The target is methionine--tRNA ligase subunit beta from Desulfovibrio, possibly a single domain of it.

Target sequence: ALQQEAPAEKAPKAAPAAEGQSGEISFDQFKAVEMRAGTVVVAEKHPNADRILRLEIDFDEGQPRQILSGLADYYKPEELVGKQVIAVLNLAPRKIRGLMSNGMVLTAEKDGKLSVLTPAAPVPNGSQIA

Starting nanobody, numbered sequentially along the chain: QVQLVESGGGSVQAGGSLRLSCAASGTTFSINAMGWFRQAPGKEREGVAALTVATGRTYYADSVKGRFTVSLDNAKNTVYLQMNSLKPEDTALYYCAAIDEIIAIWHNDELYDYWGQGTQVTVSA

This is the structural model for those sequences.
């Protein structure tokens, strides 16, 4: 009769990646991240922070979604209202300085310049990102 | 909970080097990013360098690029900041910070949950 195997051995450790190098991901890993376009309907400074904005973003979910984003040094709230943004929606909720954040707005940053990602032309709220 | 303890600060003349260490303890398996911040007297705290644990990707303020290197020893749960070619304007209290969530903007200190007590770096002309 077959002997029951010992607990599964650990997978071999991958060789240490060079500093600053990122590894490849599978398509299944990419698909696991839910990203959507949505329209900012409320933007204001976080009441308990100097460098965070409180956003309410319409992703066509029946109610706007509250997302806290570290954008205050780069955008005045009035610049964001009405703008479409791209966000990750399936992160676990996180409390930041007393308020809940239910996602992450995507940005591009290099050499001290930061910009929110936006569709090149308007799309329906809730549009999937691929 | 995560606790962070910095070490390695001190005084050095311009052009010199220092290596800062930040040992993490507690529920360290949940840490997703670690970073270094600094605050000079009368100035706002600013981001210096950071890395993401999963990918090893590093980030640097423009003022330190090419002179400072951040690295992580996962076996020791310790992040390092190698500071070379130090200048008097690098004088500051240096803090280690960590977050157990994905960090969107690495240099925004208000997004980090865990902080060390700081270690002083003084660079004389």
């Amino acid at each position: 009769a077959l002997q029951q195997e010992a607990p599964a051995e650990k997978a071999p450790k991958a060789a240490p990646a060079a500093e600053g190098q990122s590894g490849e991901i599978s398509f299944d890993q990419f698909k696991a991240v839910e990203m959507r376009a949505g329209t900012v309907v409320v933007a204001e400074k976080h009441p308990n922070a100097d460098r965070i904005l409180r956003l309410e973003i319409d992703f066509d979910e029946g109610q706007p979604r509250q997302i806290l984003s570290g954008l205050a040094d780069y955008y005045k709230p009035e610049e964001l209202v009405g703008k479409q943004v791209i966000a990750v929606l399936n992160l676990a909720p996180r409390k930041i300085r007393g308020l809940m954040s239910n996602g992450m707005v995507l940005t591009a940053e290099k050499d001290g310049k930061l910009s929110v990602l936006t569709p090149a032309a308007p799309v329906p709220n809730g549009s999937q990102i691929a | 909970q995560v606790q962070l303890v910095e070490s390695g600060g001190g005084s050095v003349q311009a052009g010199g080097s220092l290596r800062l260490s930040c040992a993490a303890s507690g529920t360290t398996f949940s840490i997703n990013a670690m970073g270094w911040f600094r605050q000079a007297p009368g100035k706002e705290r600013e981001g210096v360098a950071a890395l993401t644990v999963a990918t090893g990707r590093t980030y640097y303020a423009d003022s330190v690029k090419g002179r400072f290197t951040v690295s992580l020893d996962n076996a020791k749960n310790t992040v390092y900041l190698q500071m070379n070619s130090l200048k008097p304007e690098d004088t500051a209290l240096y803090y280690c910070a960590a977050i157990d969530e994905i960090i969107a903007i690495w240099h925004n200190d208000e997004l980090y949950d865990y902080w060390g007590q700081g270690t002083q770096v003084t660079v004389s002309a």

All structures and binding effects described here are computational predictions, with no experimental measurements behind them.

## Design 1: N108H

The replacement N108H is strongly disfavored by the calculation. In the parent, here the starting nanobody, Asn108 of CDR3 hydrogen-bonds to the backbone of target Arg51 and Gly70. With histidine, no reliable binding pose emerges. Backbone partners have little freedom to adjust, so the larger ring probably cannot reproduce the geometry of the small amide.

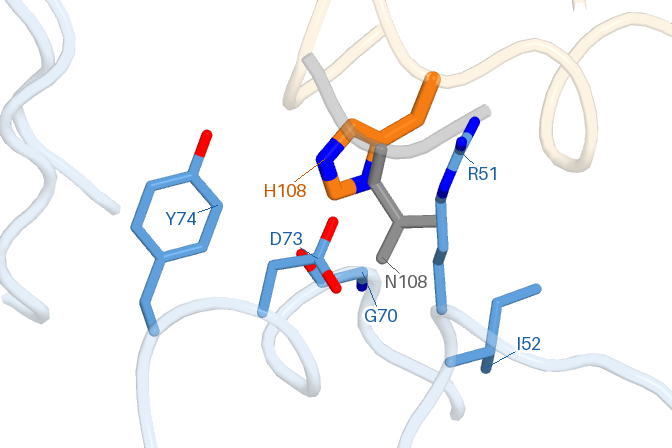
N108H near target Arg51, Ile52, Gly70, Asp73 and Tyr74, with the old side chain gray, the new one orange and target residues blue. Each close-up shows one of several predicted models, with close polar atoms joined by dashes; the text goes by what most predictions agree on, which may be fewer bonds.

## Design 2: G56L/N108M

G56L/N108M is far inferior to the parent by the score. Binder Gly56, in CDR2, has no lasting contact with the target, while methionine at 108 removes the amide that bonds to the target backbone. The model cannot place this nanobody with confidence. Losing the amide is a plausible cause, as in design 1, although Leu56 may contribute.

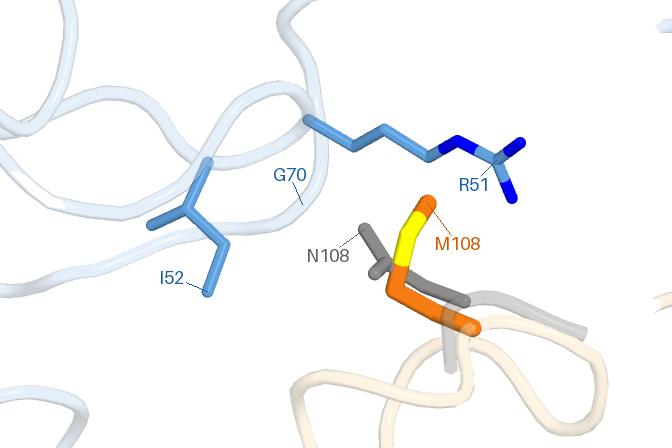
N108M beside target Arg51, Ile52 and Gly70.

## Design 3: I105L/E110L/L111E

The calculation heavily disfavors I105L/E110L/L111E, three replacements in CDR3. In the parent, Ile105 rests against target Gly70 and Leu114. Binder Glu110 lies against target residues 49 to 52 and Arg97, hydrogen-bonds to the backbone of Asp50 and Arg51, and forms a salt bridge with Arg97. Binder Leu111 covers target Ile52, and its backbone bonds to target Arg94.

The variant has no dependable pose. Removing a well-paired charge and putting another against hydrophobic Ile52 both look costly, but the three effects cannot be separated.

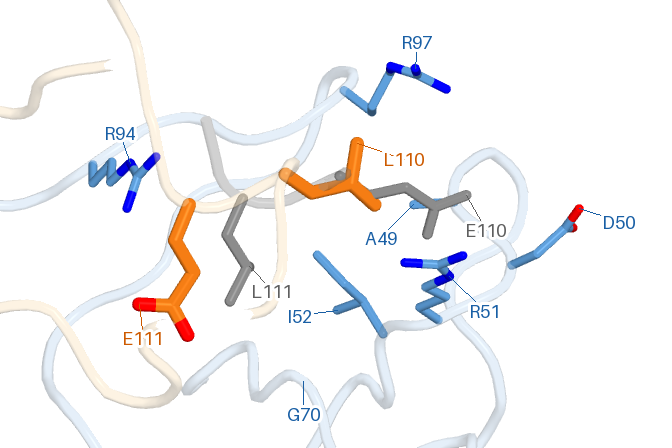
E110L and L111E among target Asp50, Arg51, Ile52, Arg94 and Arg97.

## Design 4: T55Y/D113W

By the score, T55Y/D113W is much inferior to the parent. Thr55 in CDR2 makes no consistent target contact, whereas Asp113 in CDR3 forms a salt bridge with target Arg94. With both aromatic residues present, the binding pose becomes uncertain. Either ring may be hard to accommodate, so this result does not show that the salt bridge is required.

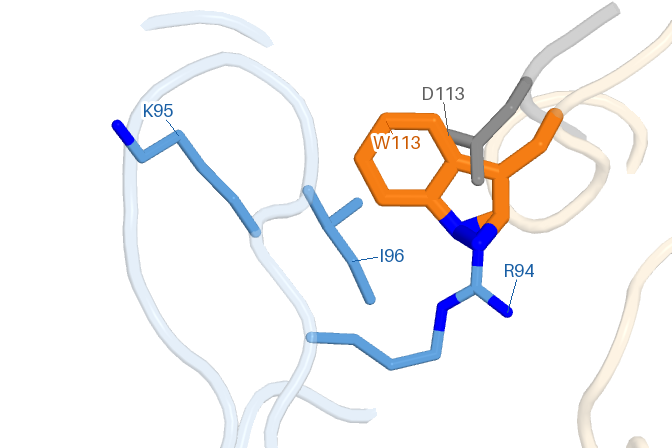
D113W near target Arg94, Lys95 and Ile96.

## Design 5: Y112G

Y112G is disfavored by a wide margin. Tyr112 in CDR3 only grazes target Arg94, yet glycine leaves the nanobody without a credible pose. So faint a contact does not explain the result. The ring may support the shape of CDR3, which flexible glycine would loosen.

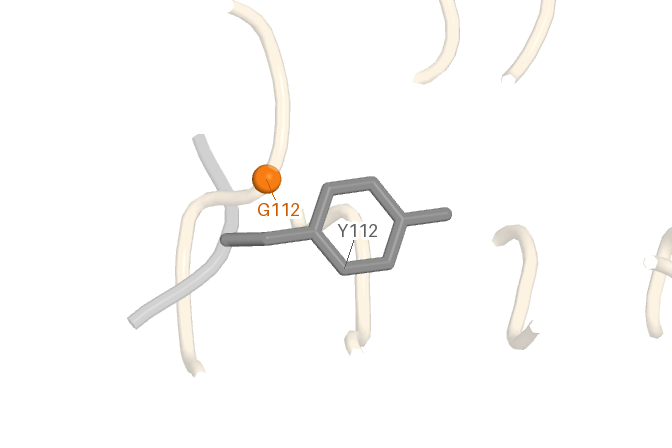
Y112G, with no target residue close enough to be drawn.

## Design 6: A54K/A104N

The calculation favors A54K/A104N, which becomes the new parent. Position 54 in CDR2 has no stable target contact as either alanine or lysine. In CDR3, Asn104 keeps the packing that alanine made against target Met104 and adds a hydrogen bond to the backbone of target Val105. The pose also shifts. The added bond is the likelier source of the gain, though this pair alone cannot establish that.

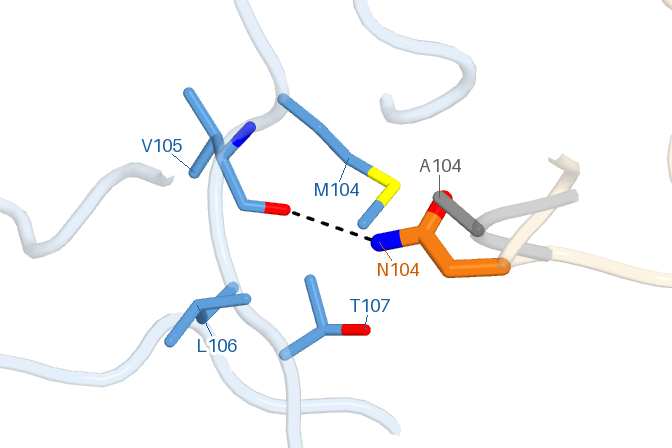
A104N alongside target Met104, Val105, Leu106 and Thr107.

## Design 7: D109S

D109S is about level with the parent by the score and is not kept. Binder Asp109, in CDR3, forms a salt bridge with target Arg51, which serine merely brushes. As the pose moves, framework Leu72 and Asn77 meet target Leu2 and Ala1, respectively, and framework Asp62 stops packing against target Asp111. The bridge may be dispensable because framework Glu44 also pairs with Arg51, or the new contacts may compensate.

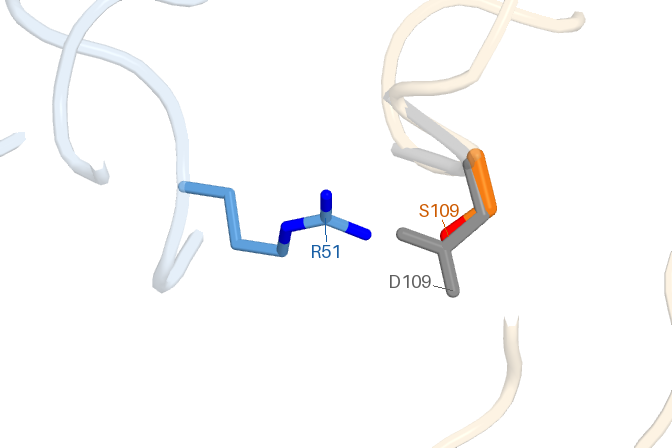
D109S next to target Arg51.

## Design 8: N104V

N104V proves far inferior by the score. Valine still lies against target Met104, but its nonpolar side chain cannot hydrogen-bond to the Val105 backbone. The pose shifts, and binder Asp62 loses its packing on target Asp111. That packing also disappears in design 7 without a net penalty, which points to the missing hydrogen bond as the main cost.

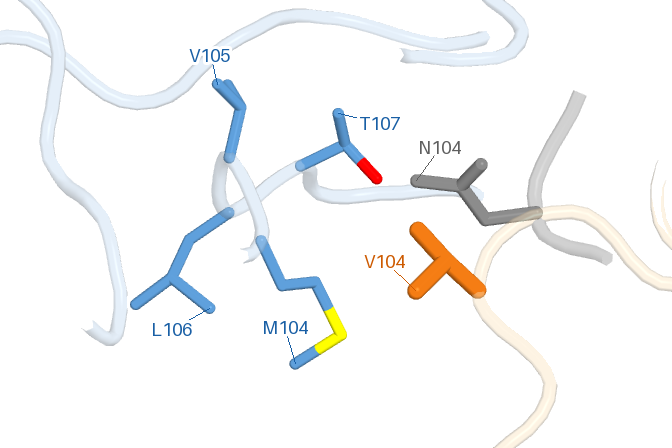
N104V alongside target Met104, Val105, Leu106 and Thr107.

## Design 9: E110W

The calculation strongly disfavors E110W. Tryptophan removes the carboxylate that pairs with target Arg97 and brings a large ring to the site where glutamate bonds to the backbone of target Asp50 and Arg51. No convincing pose remains. This single replacement suggests that glutamate's shape and polar partners outweigh any repulsion from nearby Asp50.

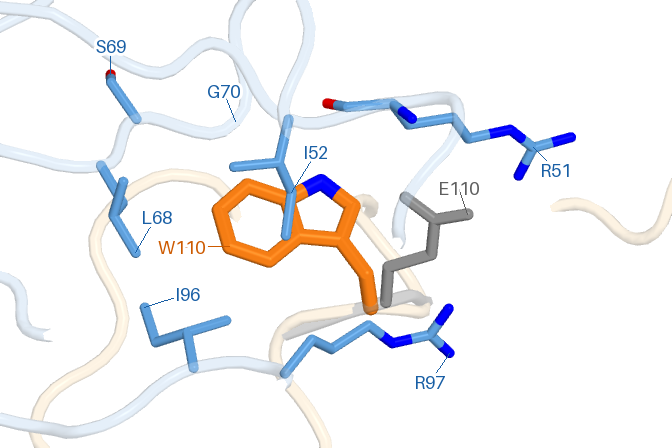
E110W, laid onto the parent's pose, near target Arg51, Ile52, Gly70, Ile96 and Arg97.

## Design 10: K54V

K54V is neither favored nor disfavored, so the parent keeps Lys54. Neither side chain holds a steady target contact, and the only loss is again the packing of binder Asp62 on target Asp111. This indifference supports the view that Asn104 supplied the gain in design 6.

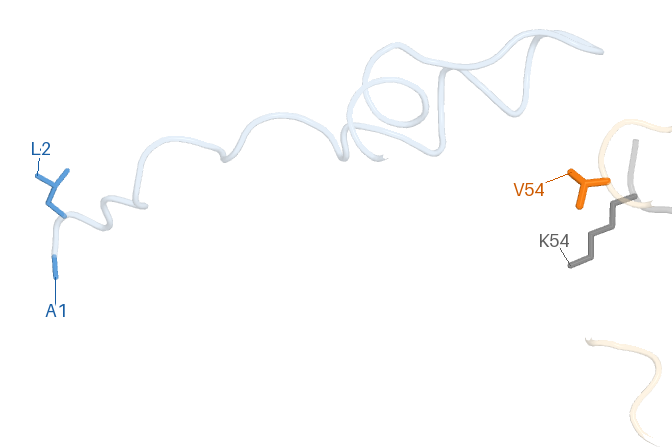
K54V with target Ala1 and Leu2.

## Design 11: I99V

I99V is superior by the score and is carried into the parent. Ile99 in CDR3 packs against target Arg94, while valine, one carbon smaller, hardly reaches it. The contacts do not account for the improvement, although a smaller residue might leave the arginine or the loop more room.

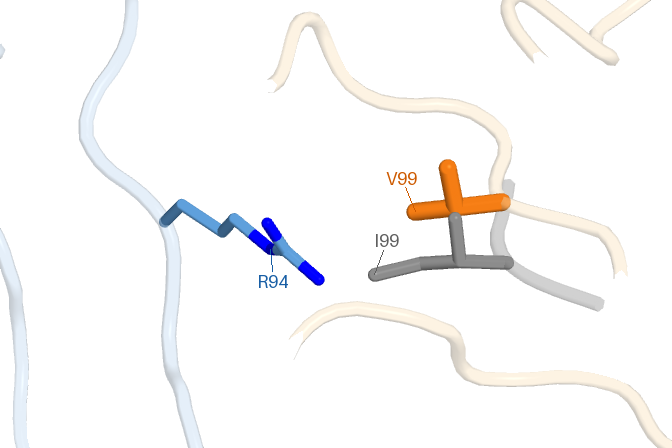
I99V near target Arg94.

## Design 12: E101D

With E101D the score is essentially unchanged, and Glu101 stays. Both acids at this CDR3 position lie against target Arg94. Shortening the side chain preserves the charge and the contact, so length appears to matter little in this parent.

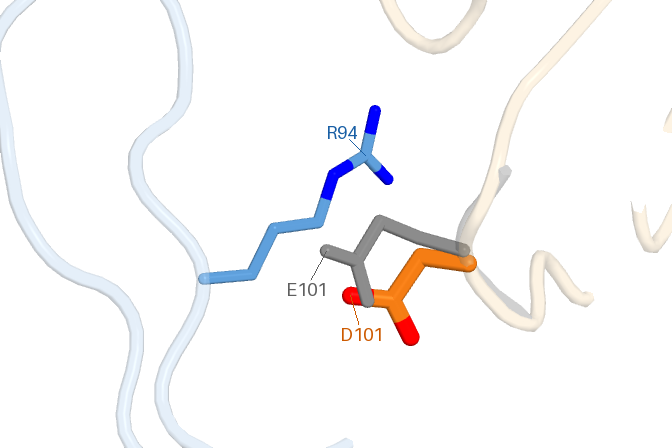
E101D beside target Arg94.

## Design 13: Y59R/I102P/D113S

Y59R/I102P/D113S is favored by the calculation, and all three replacements enter the parent. Tyr59 in CDR2 has no persistent target contact, but arginine there forms a salt bridge with target Glu109. In CDR3, Pro102 trades isoleucine's packing on target Met104 for light contact with Leu91, Arg94 and Met104. Binder Ser113 gives up the salt bridge to Arg94 and only skims that residue, while binder Glu101 gains a bridge to it in the shifted pose.

The new charge pairs and a loop stiffened by proline could each help, but no replacement can be credited alone.

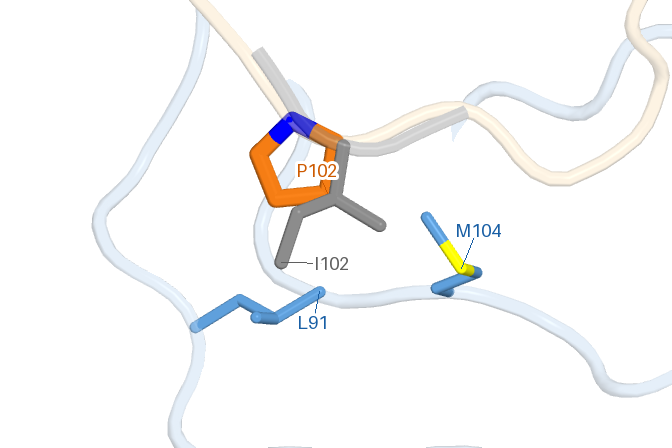
I102P near target Leu91 and Met104.

## Design 14: N104A

The reversion N104A is far inferior to the parent by the score. Alanine retains the packing on target Met104 but loses the hydrogen bond to the Val105 backbone. Alanine and valine differ in size yet share this loss and a large penalty, suggesting that the amide's bond is what counts.

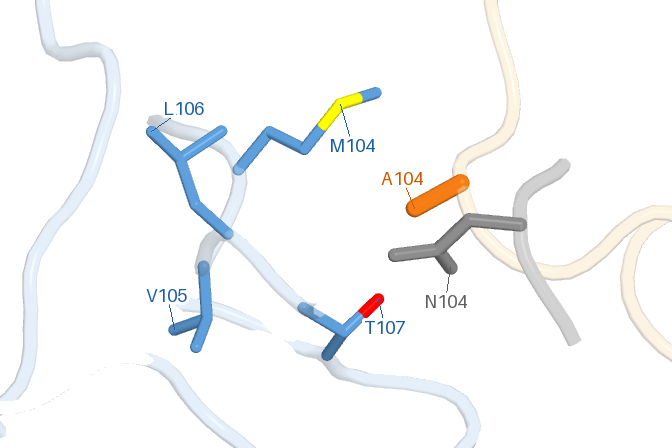
N104A alongside target Met104, Val105, Leu106 and Thr107.

## Design 15: P102E

The calculation disfavors P102E, and the parent keeps proline. Of proline's light contacts with target Leu91, Arg94 and Met104, glutamate retains only the last. Binder His107 gains packing against target Glu109, evidently too little to compensate. A charge may sit poorly beside leucine and methionine, and the loop may also miss proline's rigidity.

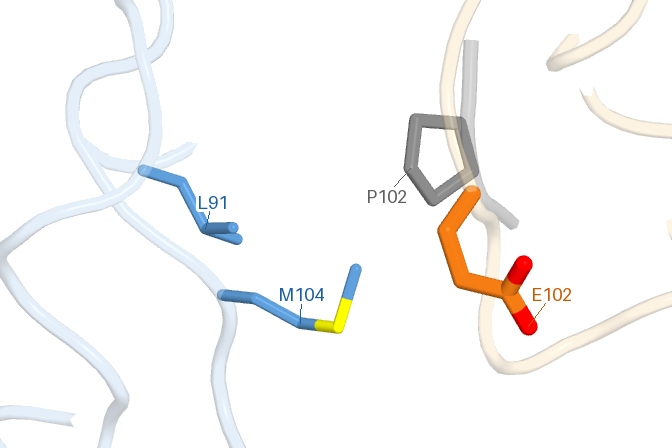
P102E near target Leu91 and Met104.

## The resulting nanobody

Design 13 is the best overall, carrying A54K/Y59R/I99V/I102P/A104N/D113S. It is far superior to the starting nanobody by the score, and its interface is predicted with confidence.

Final sequence: QVQLVESGGGSVQAGGSLRLSCAASGTTFSINAMGWFRQAPGKEREGVAALTVKTGRTRYADSVKGRFTVSLDNAKNTVYLQMNSLKPEDTALYYCAAVDEPINIWHNDELYSYWGQGTQVTVSA

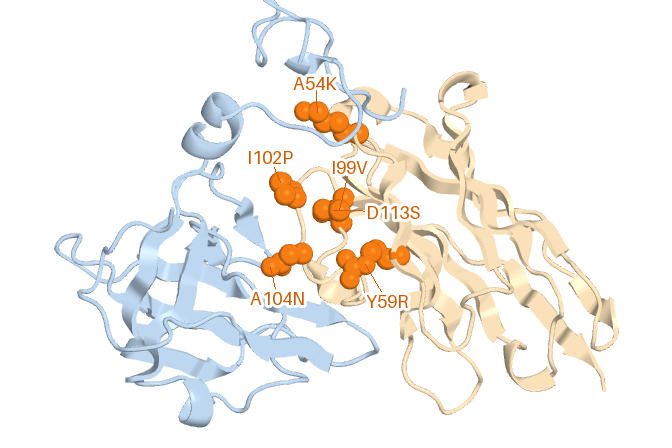
The final complex, with the target pale blue, the binder pale orange and side chains that differ from the start as orange spheres.

The predictions favor a CDR3 whose polar side chains bond to the target's backbone. Binder Asn104 reaches target Val105, Asn108 reaches Arg51 and Gly70, and Glu110 reaches Asp50 and Arg51 while pairing with Arg97. Every design that gives up one of these residues fares far worse.

Around them, the favored model places hydrophobic Ile105 on target Gly70 and Leu114, and Leu111 on target Ile52, while binder His107 hydrogen-bonds to target Tyr74 and Glu109. Charges are complementary: binder Arg59 meets target Glu109, binder Glu101 meets target Arg94, and binder Glu44 and Asp109 meet target Arg51. Not every salt bridge appears necessary, since serine is tolerated at binder position 109 and, with accompanying changes, at 113.

Elsewhere in the binder, the calculation prefers valine to isoleucine at 99 and proline to glutamate at 102, and accepts lysine or valine at 54. It argues against nonpolar residues at 104, bulkier or nonpolar substitutes at 108 and 110, and glycine in place of Tyr112, even though that tyrosine scarcely meets the target.